# Designing a minibinder against a Macrococcus glutaredoxin family protein

Our target is a glutaredoxin family protein from Macrococcus: MTNKLPILFTTKSCTQCQALKAQLALNNIEVEIVDAEEHPIKAAEYEVGFKVPHLVAENGDRFIGGGEGMRYISEKLGGKR

Our starting design is a 73-residue minibinder: MEEEAKKELSALFDDEEDVEVAYELLVEHGKIEEFVKKFKELMKKYGISDVGEINDEFAAELFAFLTEIIANS

In silico complex, binder last:
Amino acid sequence: MTNKLPILFTTKSCTQCQALKAQLALNNIEVEIVDAEEHPIKAAEYEVGFKVPHLVAENGDRFIGGGEGMRYISEKLGGKR
Amino acid sequence: MEEEAKKELSALFDDEEDVEVAYELLVEHGKIEEFVKKFKELMKKYGISDVGEINDEFAAELFAFLTEIIANS
Repeated sequence: MTNKLPILFTTKSCTQCQALKAQLALNNIEVEIVDAEEHPIKAAEYEVGFKVPHLVAENGDRFIGGGEGMRYISEKLGGKR
Repeated sequence: MEEEAKKELSALFDDEEDVEVAYELLVEHGKIEEFVKKFKELMKKYGISDVGEINDEFAAELFAFLTEIIANS
């Protein structure tokens, strides 16, 4: 498959991650969800660090933290003029 | 109103970068007043009189609302 999904790195205790996941789903924005504690090697490969939510977009842009996560959603939906 | 919104966002986010991004989004979407009104509604709901007293449940509900208004504008 040549189309790449954005990847949202989360942890189980991350309440902002859960809210972002919910809004992504409600708006039909497909993302791959990766628990960084369950998949530490993948998190290290993407240089996720300690802060979640951490979204790596299709083009490699990073949205680190709840505020930037909301920016991602805004940009994804804003293209629907 | 802008100082009030930033104070409230600072209670929600520990990181100044998140506060700045969230504030910029509220400005861009014209939702500053709506956010401030919701914050006050949640203070009444949770029986809180001081911005510094918000708890995890308050914060989760507020963040979900914030994400929703940004997504739906």

The site centres on the target helix carrying G66, G67, E68, M70, R71 and S74, flanked by K51 in a loop and by another helix bearing Q16, A19, L20 and Q23. The binder meets it mainly with helices 2 and 4. Every structure and outcome here is a model prediction, and experiments might show something different.

1. We begin with F13Y+E28N. Binder loop residue F13 rests on target Q16 and G66, while E28 in helix 2 forms a salt bridge with target R71. The pair leaves a much weaker predicted binder, with no reliable placement on the target. The added hydroxyl, the lost charge or both could be responsible.

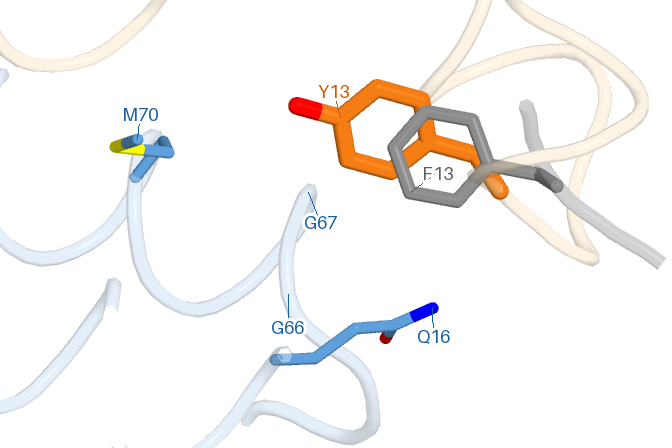
F13Y beside target Q16, G66, G67 and M70, with the old side chain gray, the new one orange and target residues blue. These views use one predicted model apiece and draw its polar contacts as dashes; the text follows the consensus of the predictions, so the two can differ.

2. Next, I70H replaces a helix 4 isoleucine lying against target S74. The variant's predicted grip loosens sharply. Its position becomes uncertain, perhaps because a polar ring is a poor stand-in for an aliphatic side chain.

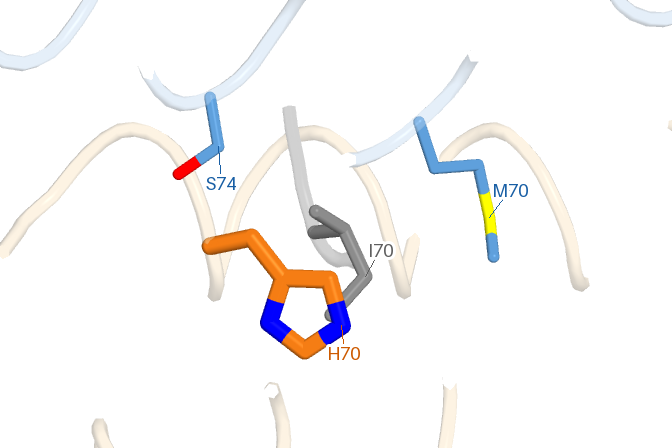
I70H with target M70 and S74.

3. Now take E17D+L66M. E17 in helix 2 sits near the like-charged target E68, and L66 in helix 4 touches target M70. Provided both substitutions are present, the hold is expected to tighten, and this becomes the running best. Binder M66 still touches target M70, while D17 has no steady contact. The shorter acid may ease repulsion, though this round cannot separate the two changes.

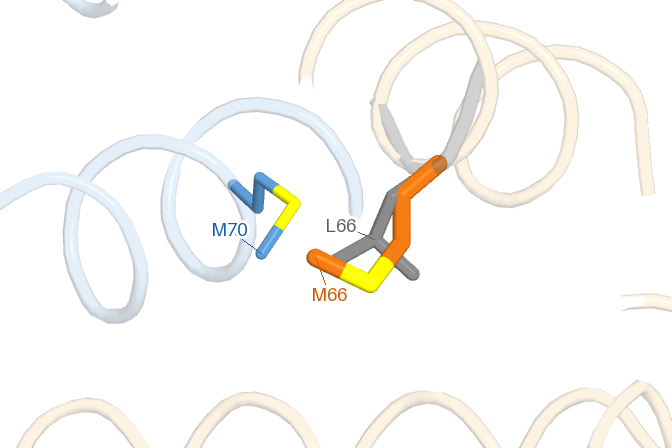
L66M with target M70.

4. I70E puts an acid in place of the isoleucine by target S74. Taken alone, this variant is predicted to bind far less tightly than the running best. No dependable complex emerges; plausibly, a charge is costly where it is partly shielded from water.

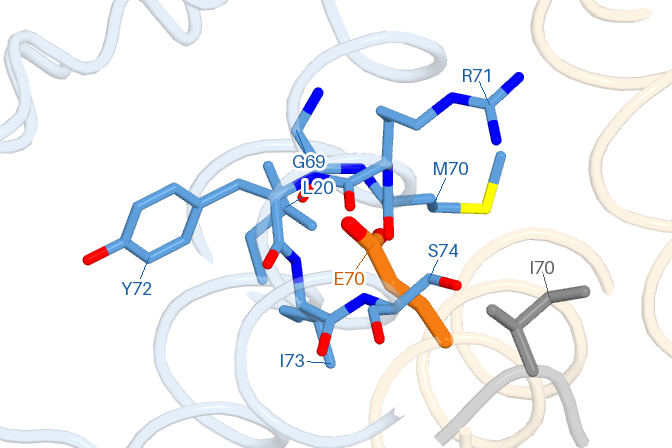
I70E laid onto the earlier design's pose, near target L20, M70, I73 and S74.

5. M66I changes the helix 4 methionine resting on target M70. It leaves the binder weaker in the prediction. I66 keeps that contact, and binder F13 and I70 now reach target M70 as binder T67 loses it. Branching next to the backbone may shift the packing unfavorably.

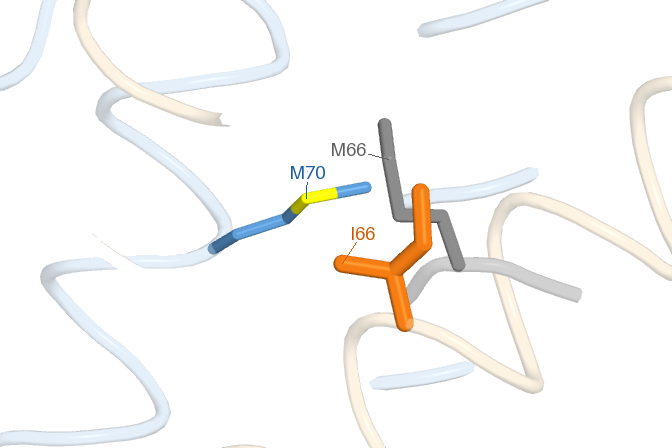
M66I with target M70.

6. T67A trims a helix 4 threonine that touches target Q23 and M70. The modelled grip tightens, and we carry the substitution forward. A67 keeps only the M70 contact, and binder D18 stops packing against target G67. Fewer contacts can evidently be better: alanine favors helices and may fit this space without burying a hydroxyl.

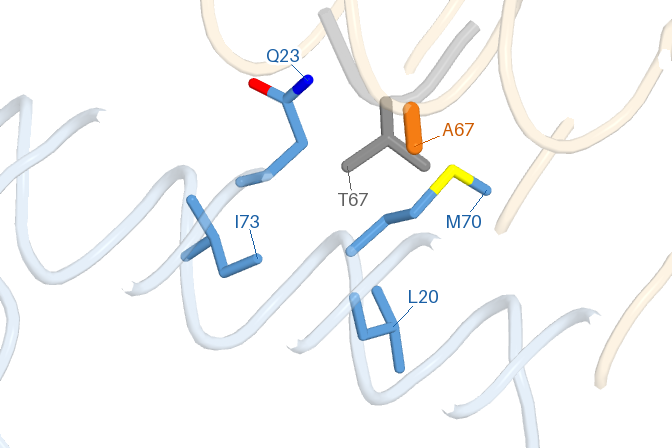
T67A among target L20, Q23, M70 and I73.

7. D15F+E24M replaces two binder acids, loop residue D15, paired with target K51, and E24 in helix 2, paired with target R71. With both present, the hold is predicted to loosen greatly. F15 lies against K51, M24 only grazes R71, and binder A60 leaves target T15. Nonpolar contact probably cannot repay the lost salt bridges.

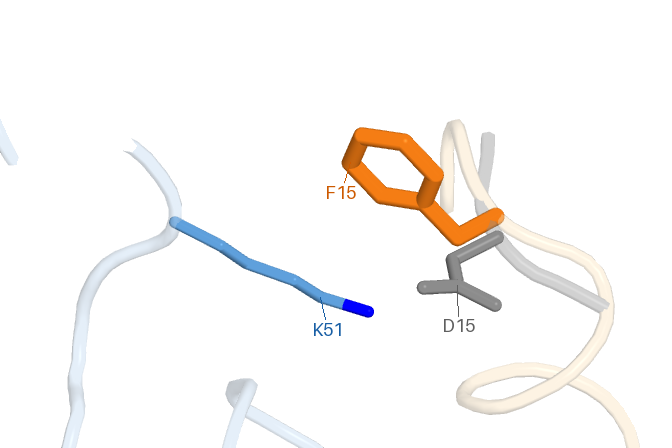
D15F with target K51.

8. A67E replaces the alanine against target M70. This variant is expected to bind much less tightly than the running best. E67 reaches target A19, L20, Q23 and M70 and hydrogen-bonds to the L20 backbone. However, binder F63 trades target L20 and G66 for T15, which binder A60 loses. The long, charged side chain seems to crowd its aromatic neighbor out of place.

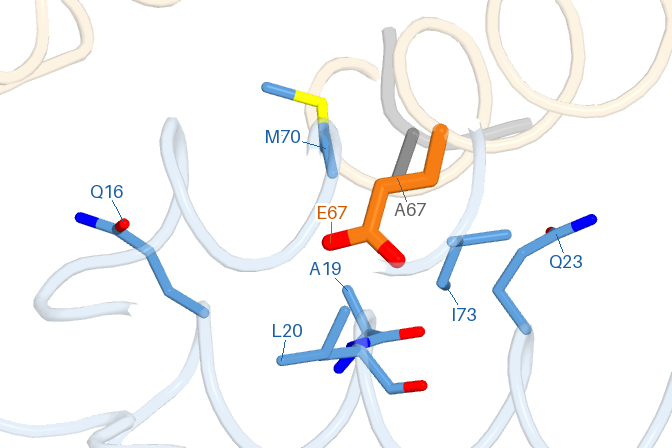
A67E among target A19, L20, Q23 and M70.

9. F63M changes the helix 4 ring spanning target Q16, A19, L20, G66 and M70. It leaves a far weaker computed binder. M63 loses Q16 and L20, and binder A60 loses target T15, although binder F13 gains target G67 and binder A67 gains target Q23. A flexible chain probably covers this patch less well than a broad ring.

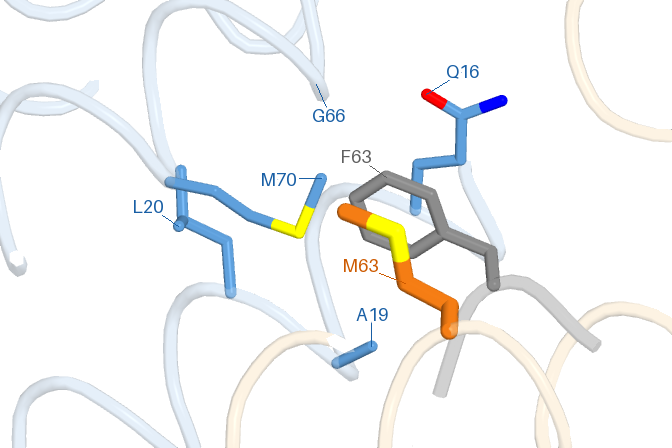
F63M among target Q16, A19, L20, G66 and M70.

10. F63M+A67I replaces that same ring together with the alanine on target M70. The predicted grip loosens markedly. I67 touches target Q23, M70 and I73, and binder F13 gains M70, but M63 retains only target A19 and M70. Extra bulk one turn away apparently cannot make up for the ring.

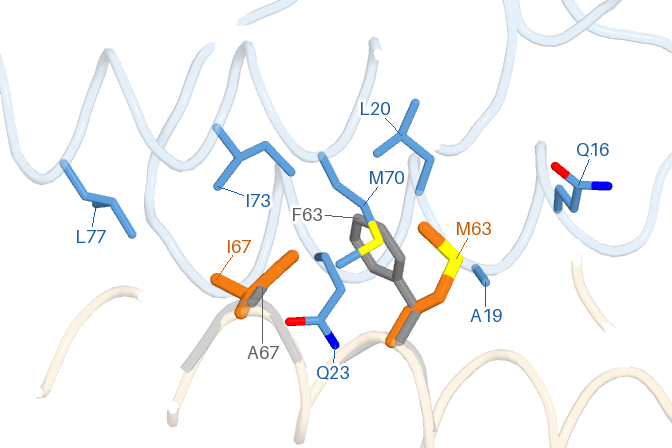
F63M+A67I near target A19, Q23, M70 and I73, with the old binder laid onto the new pose.

11. F13M+F63A changes two binder phenylalanines, one in the loop by target G66 and the other across the patch from target Q16 to M70. With both substitutions, the hold is expected to loosen severely. The binder cannot be placed reliably. Losing the F63 ring is a likely contributor, given round 9, but the share of F13M is unknown.

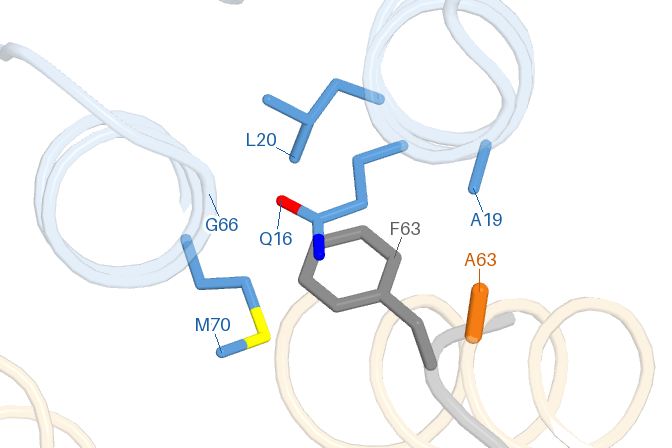
F63A laid onto the earlier design's pose, near target Q16, A19, L20, G66 and M70.

12. L12S alters a helix 1 leucine that just brushes target Q16. This variant is predicted to bind about as tightly as the running best, which we keep. S12 makes no lasting contact, suggesting that this position contributes little.

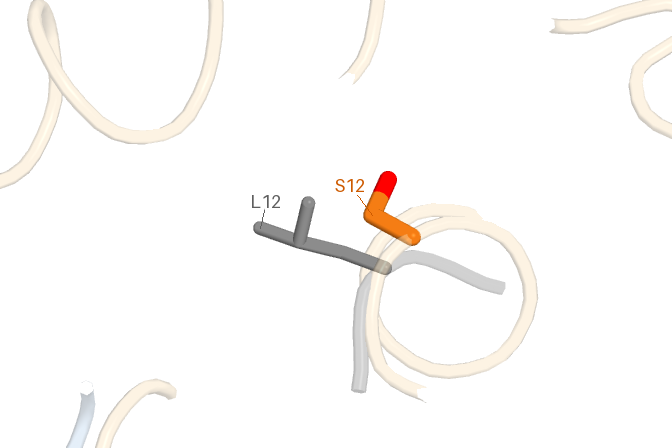
L12S, with no target residue close enough to draw.

13. I70P replaces the helix 4 isoleucine, which by now only skims target M70 and S74. It leaves the modelled binder much weaker. P70 touches S74, but binder H29 loses its hydrogen bond to that serine, and binder F63 loses target L20. Proline likely distorts the helix.

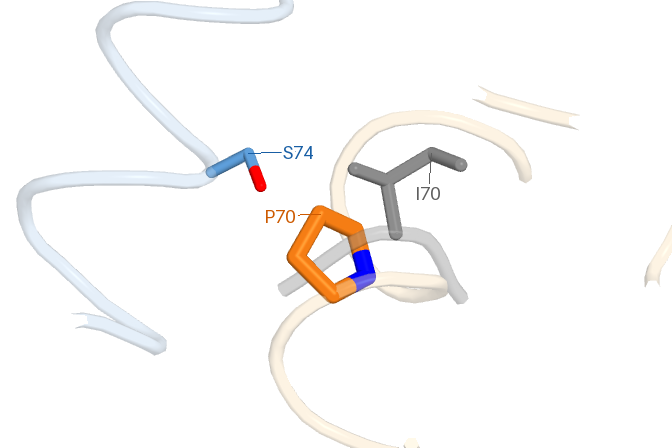
I70P by target S74, with the old binder laid onto the new pose.

14. A67W puts tryptophan where alanine meets target M70. The computed grip loosens drastically, and no convincing arrangement remains. The double ring is probably too large for the space.

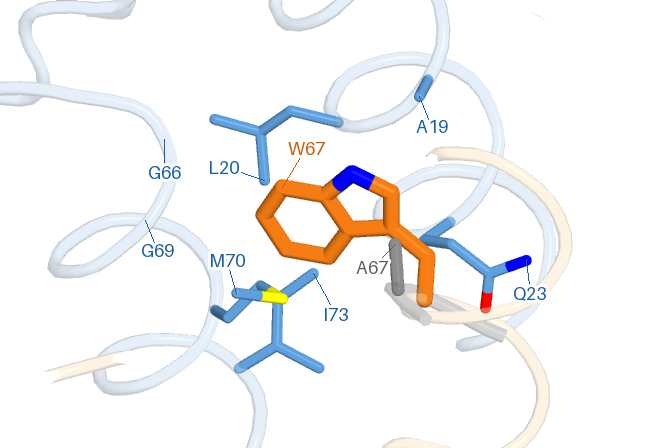
A67W among target L20, Q23, M70 and I73.

15. E28L replaces a helix 2 acid paired with target R71. With it present, the hold is predicted to stay about the same, and the running best stands. L28 merely brushes target S74. This salt bridge seems dispensable, perhaps because binder E24 also pairs with R71.

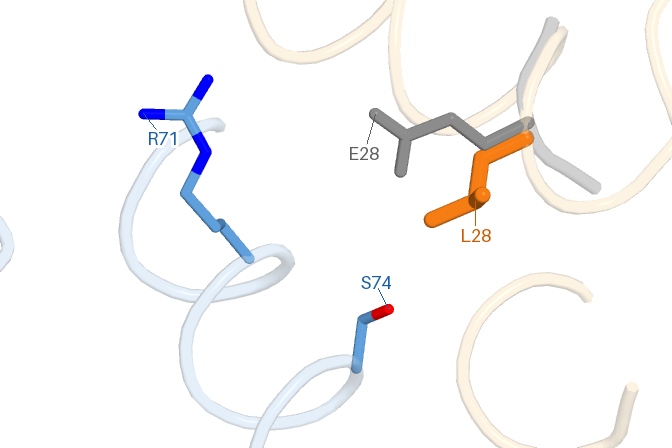
E28L with target R71 and S74.

16. A64V enlarges a helix 4 alanine in faint contact with target A19. Taken alone, the variant is predicted to bind less tightly than the running best. V64 touches A19 just as lightly, so the contacts do not explain the loss.

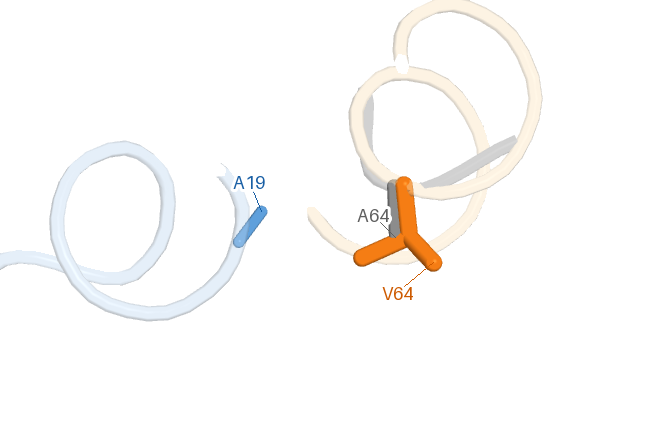
A64V with target A19.

17. M66L restores the original leucine against target M70. It leaves a roughly equal predicted binder, so we keep methionine. L66 holds the same contact, and binder I70 also settles against M70. This hints that E17D drove the gain in round 3, though T67A has since changed the background.

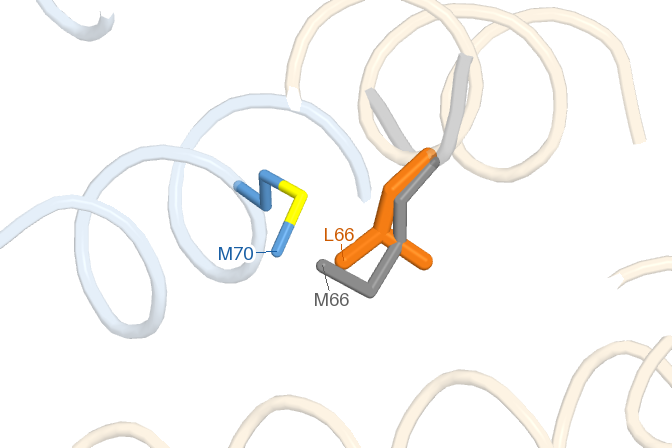
M66L with target M70.

18. A22S adds a hydroxyl to a helix 2 residue that scarcely reaches target M70. The predicted grip tightens, giving a new running best. S22 lightly brushes target G67 and M70, contacts too faint to explain the gain.

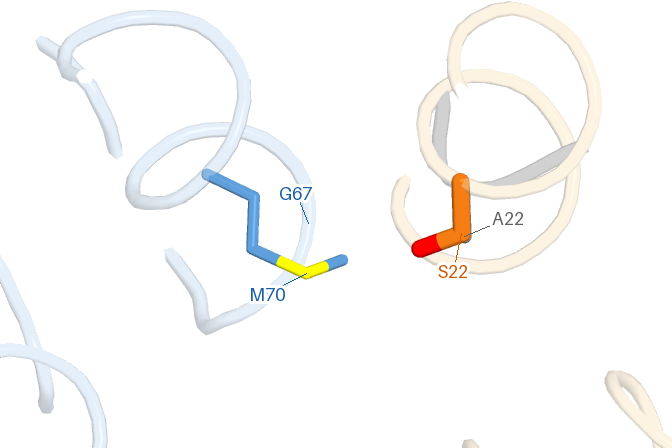
A22S with target G67 and M70.

19. L25Y+E28K changes two helix 2 residues: L25 lies against target M70 and R71, and E28 pairs with R71. Provided both are present, the hold is expected to loosen greatly, with no trustworthy placement. Tyrosine may be too bulky, and lysine may repel the arginine, but neither is tested alone.

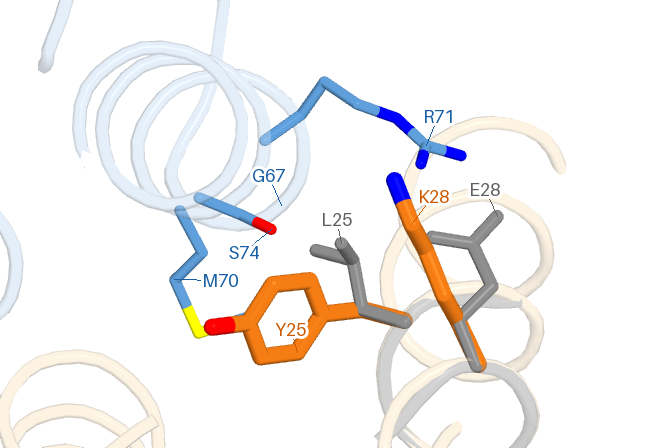
L25Y+E28K laid onto the earlier design's pose, near target G67, M70, R71 and S74.

The best design overall carries E17D+A22S+L66M+T67A and is predicted to bind far better than the start: MEEEAKKELSALFDDEDDVEVSYELLVEHGKIEEFVKKFKELMKKYGISDVGEINDEFAAELFAFMAEIIANS

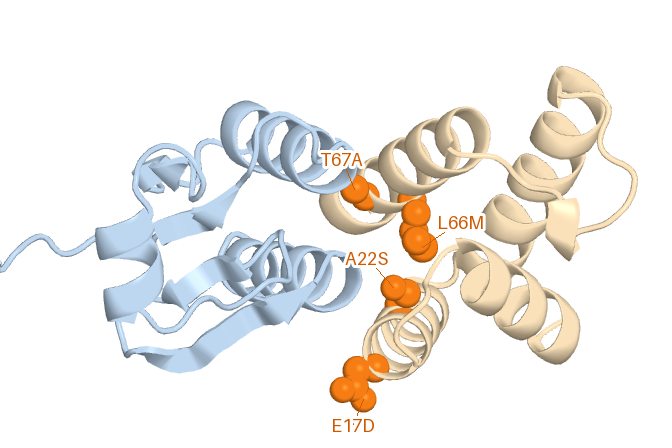
The final complex, with the target pale blue, the binder pale orange and side chains that differ from the start as orange spheres.

So what does this target want? The predictions favor a nonpolar core around target M70. Binder F63 spreads its ring across both target helices, supported by L25 and by methionine or leucine, rather than isoleucine, at 66. They favor small side chains nearby: alanine over valine at binder position 64, and alanine over threonine, glutamate or tryptophan at 67. At binder position 70, isoleucine fares far better than histidine, glutamate or proline.

Around that core, the favored design matches charges. Binder D15 and D18 pair with target K51, and binder E24 and E28 with target R71, although leucine can replace E28. D18 also hydrogen-bonds to the target backbone at G66 and G67, binder V21 covers target G67, E68 and R71, and binder H29 bonds to target S74. Finally, the predictions favor serine at binder position 22 and probably the shorter acid at 17, which avoids a close approach to target E68.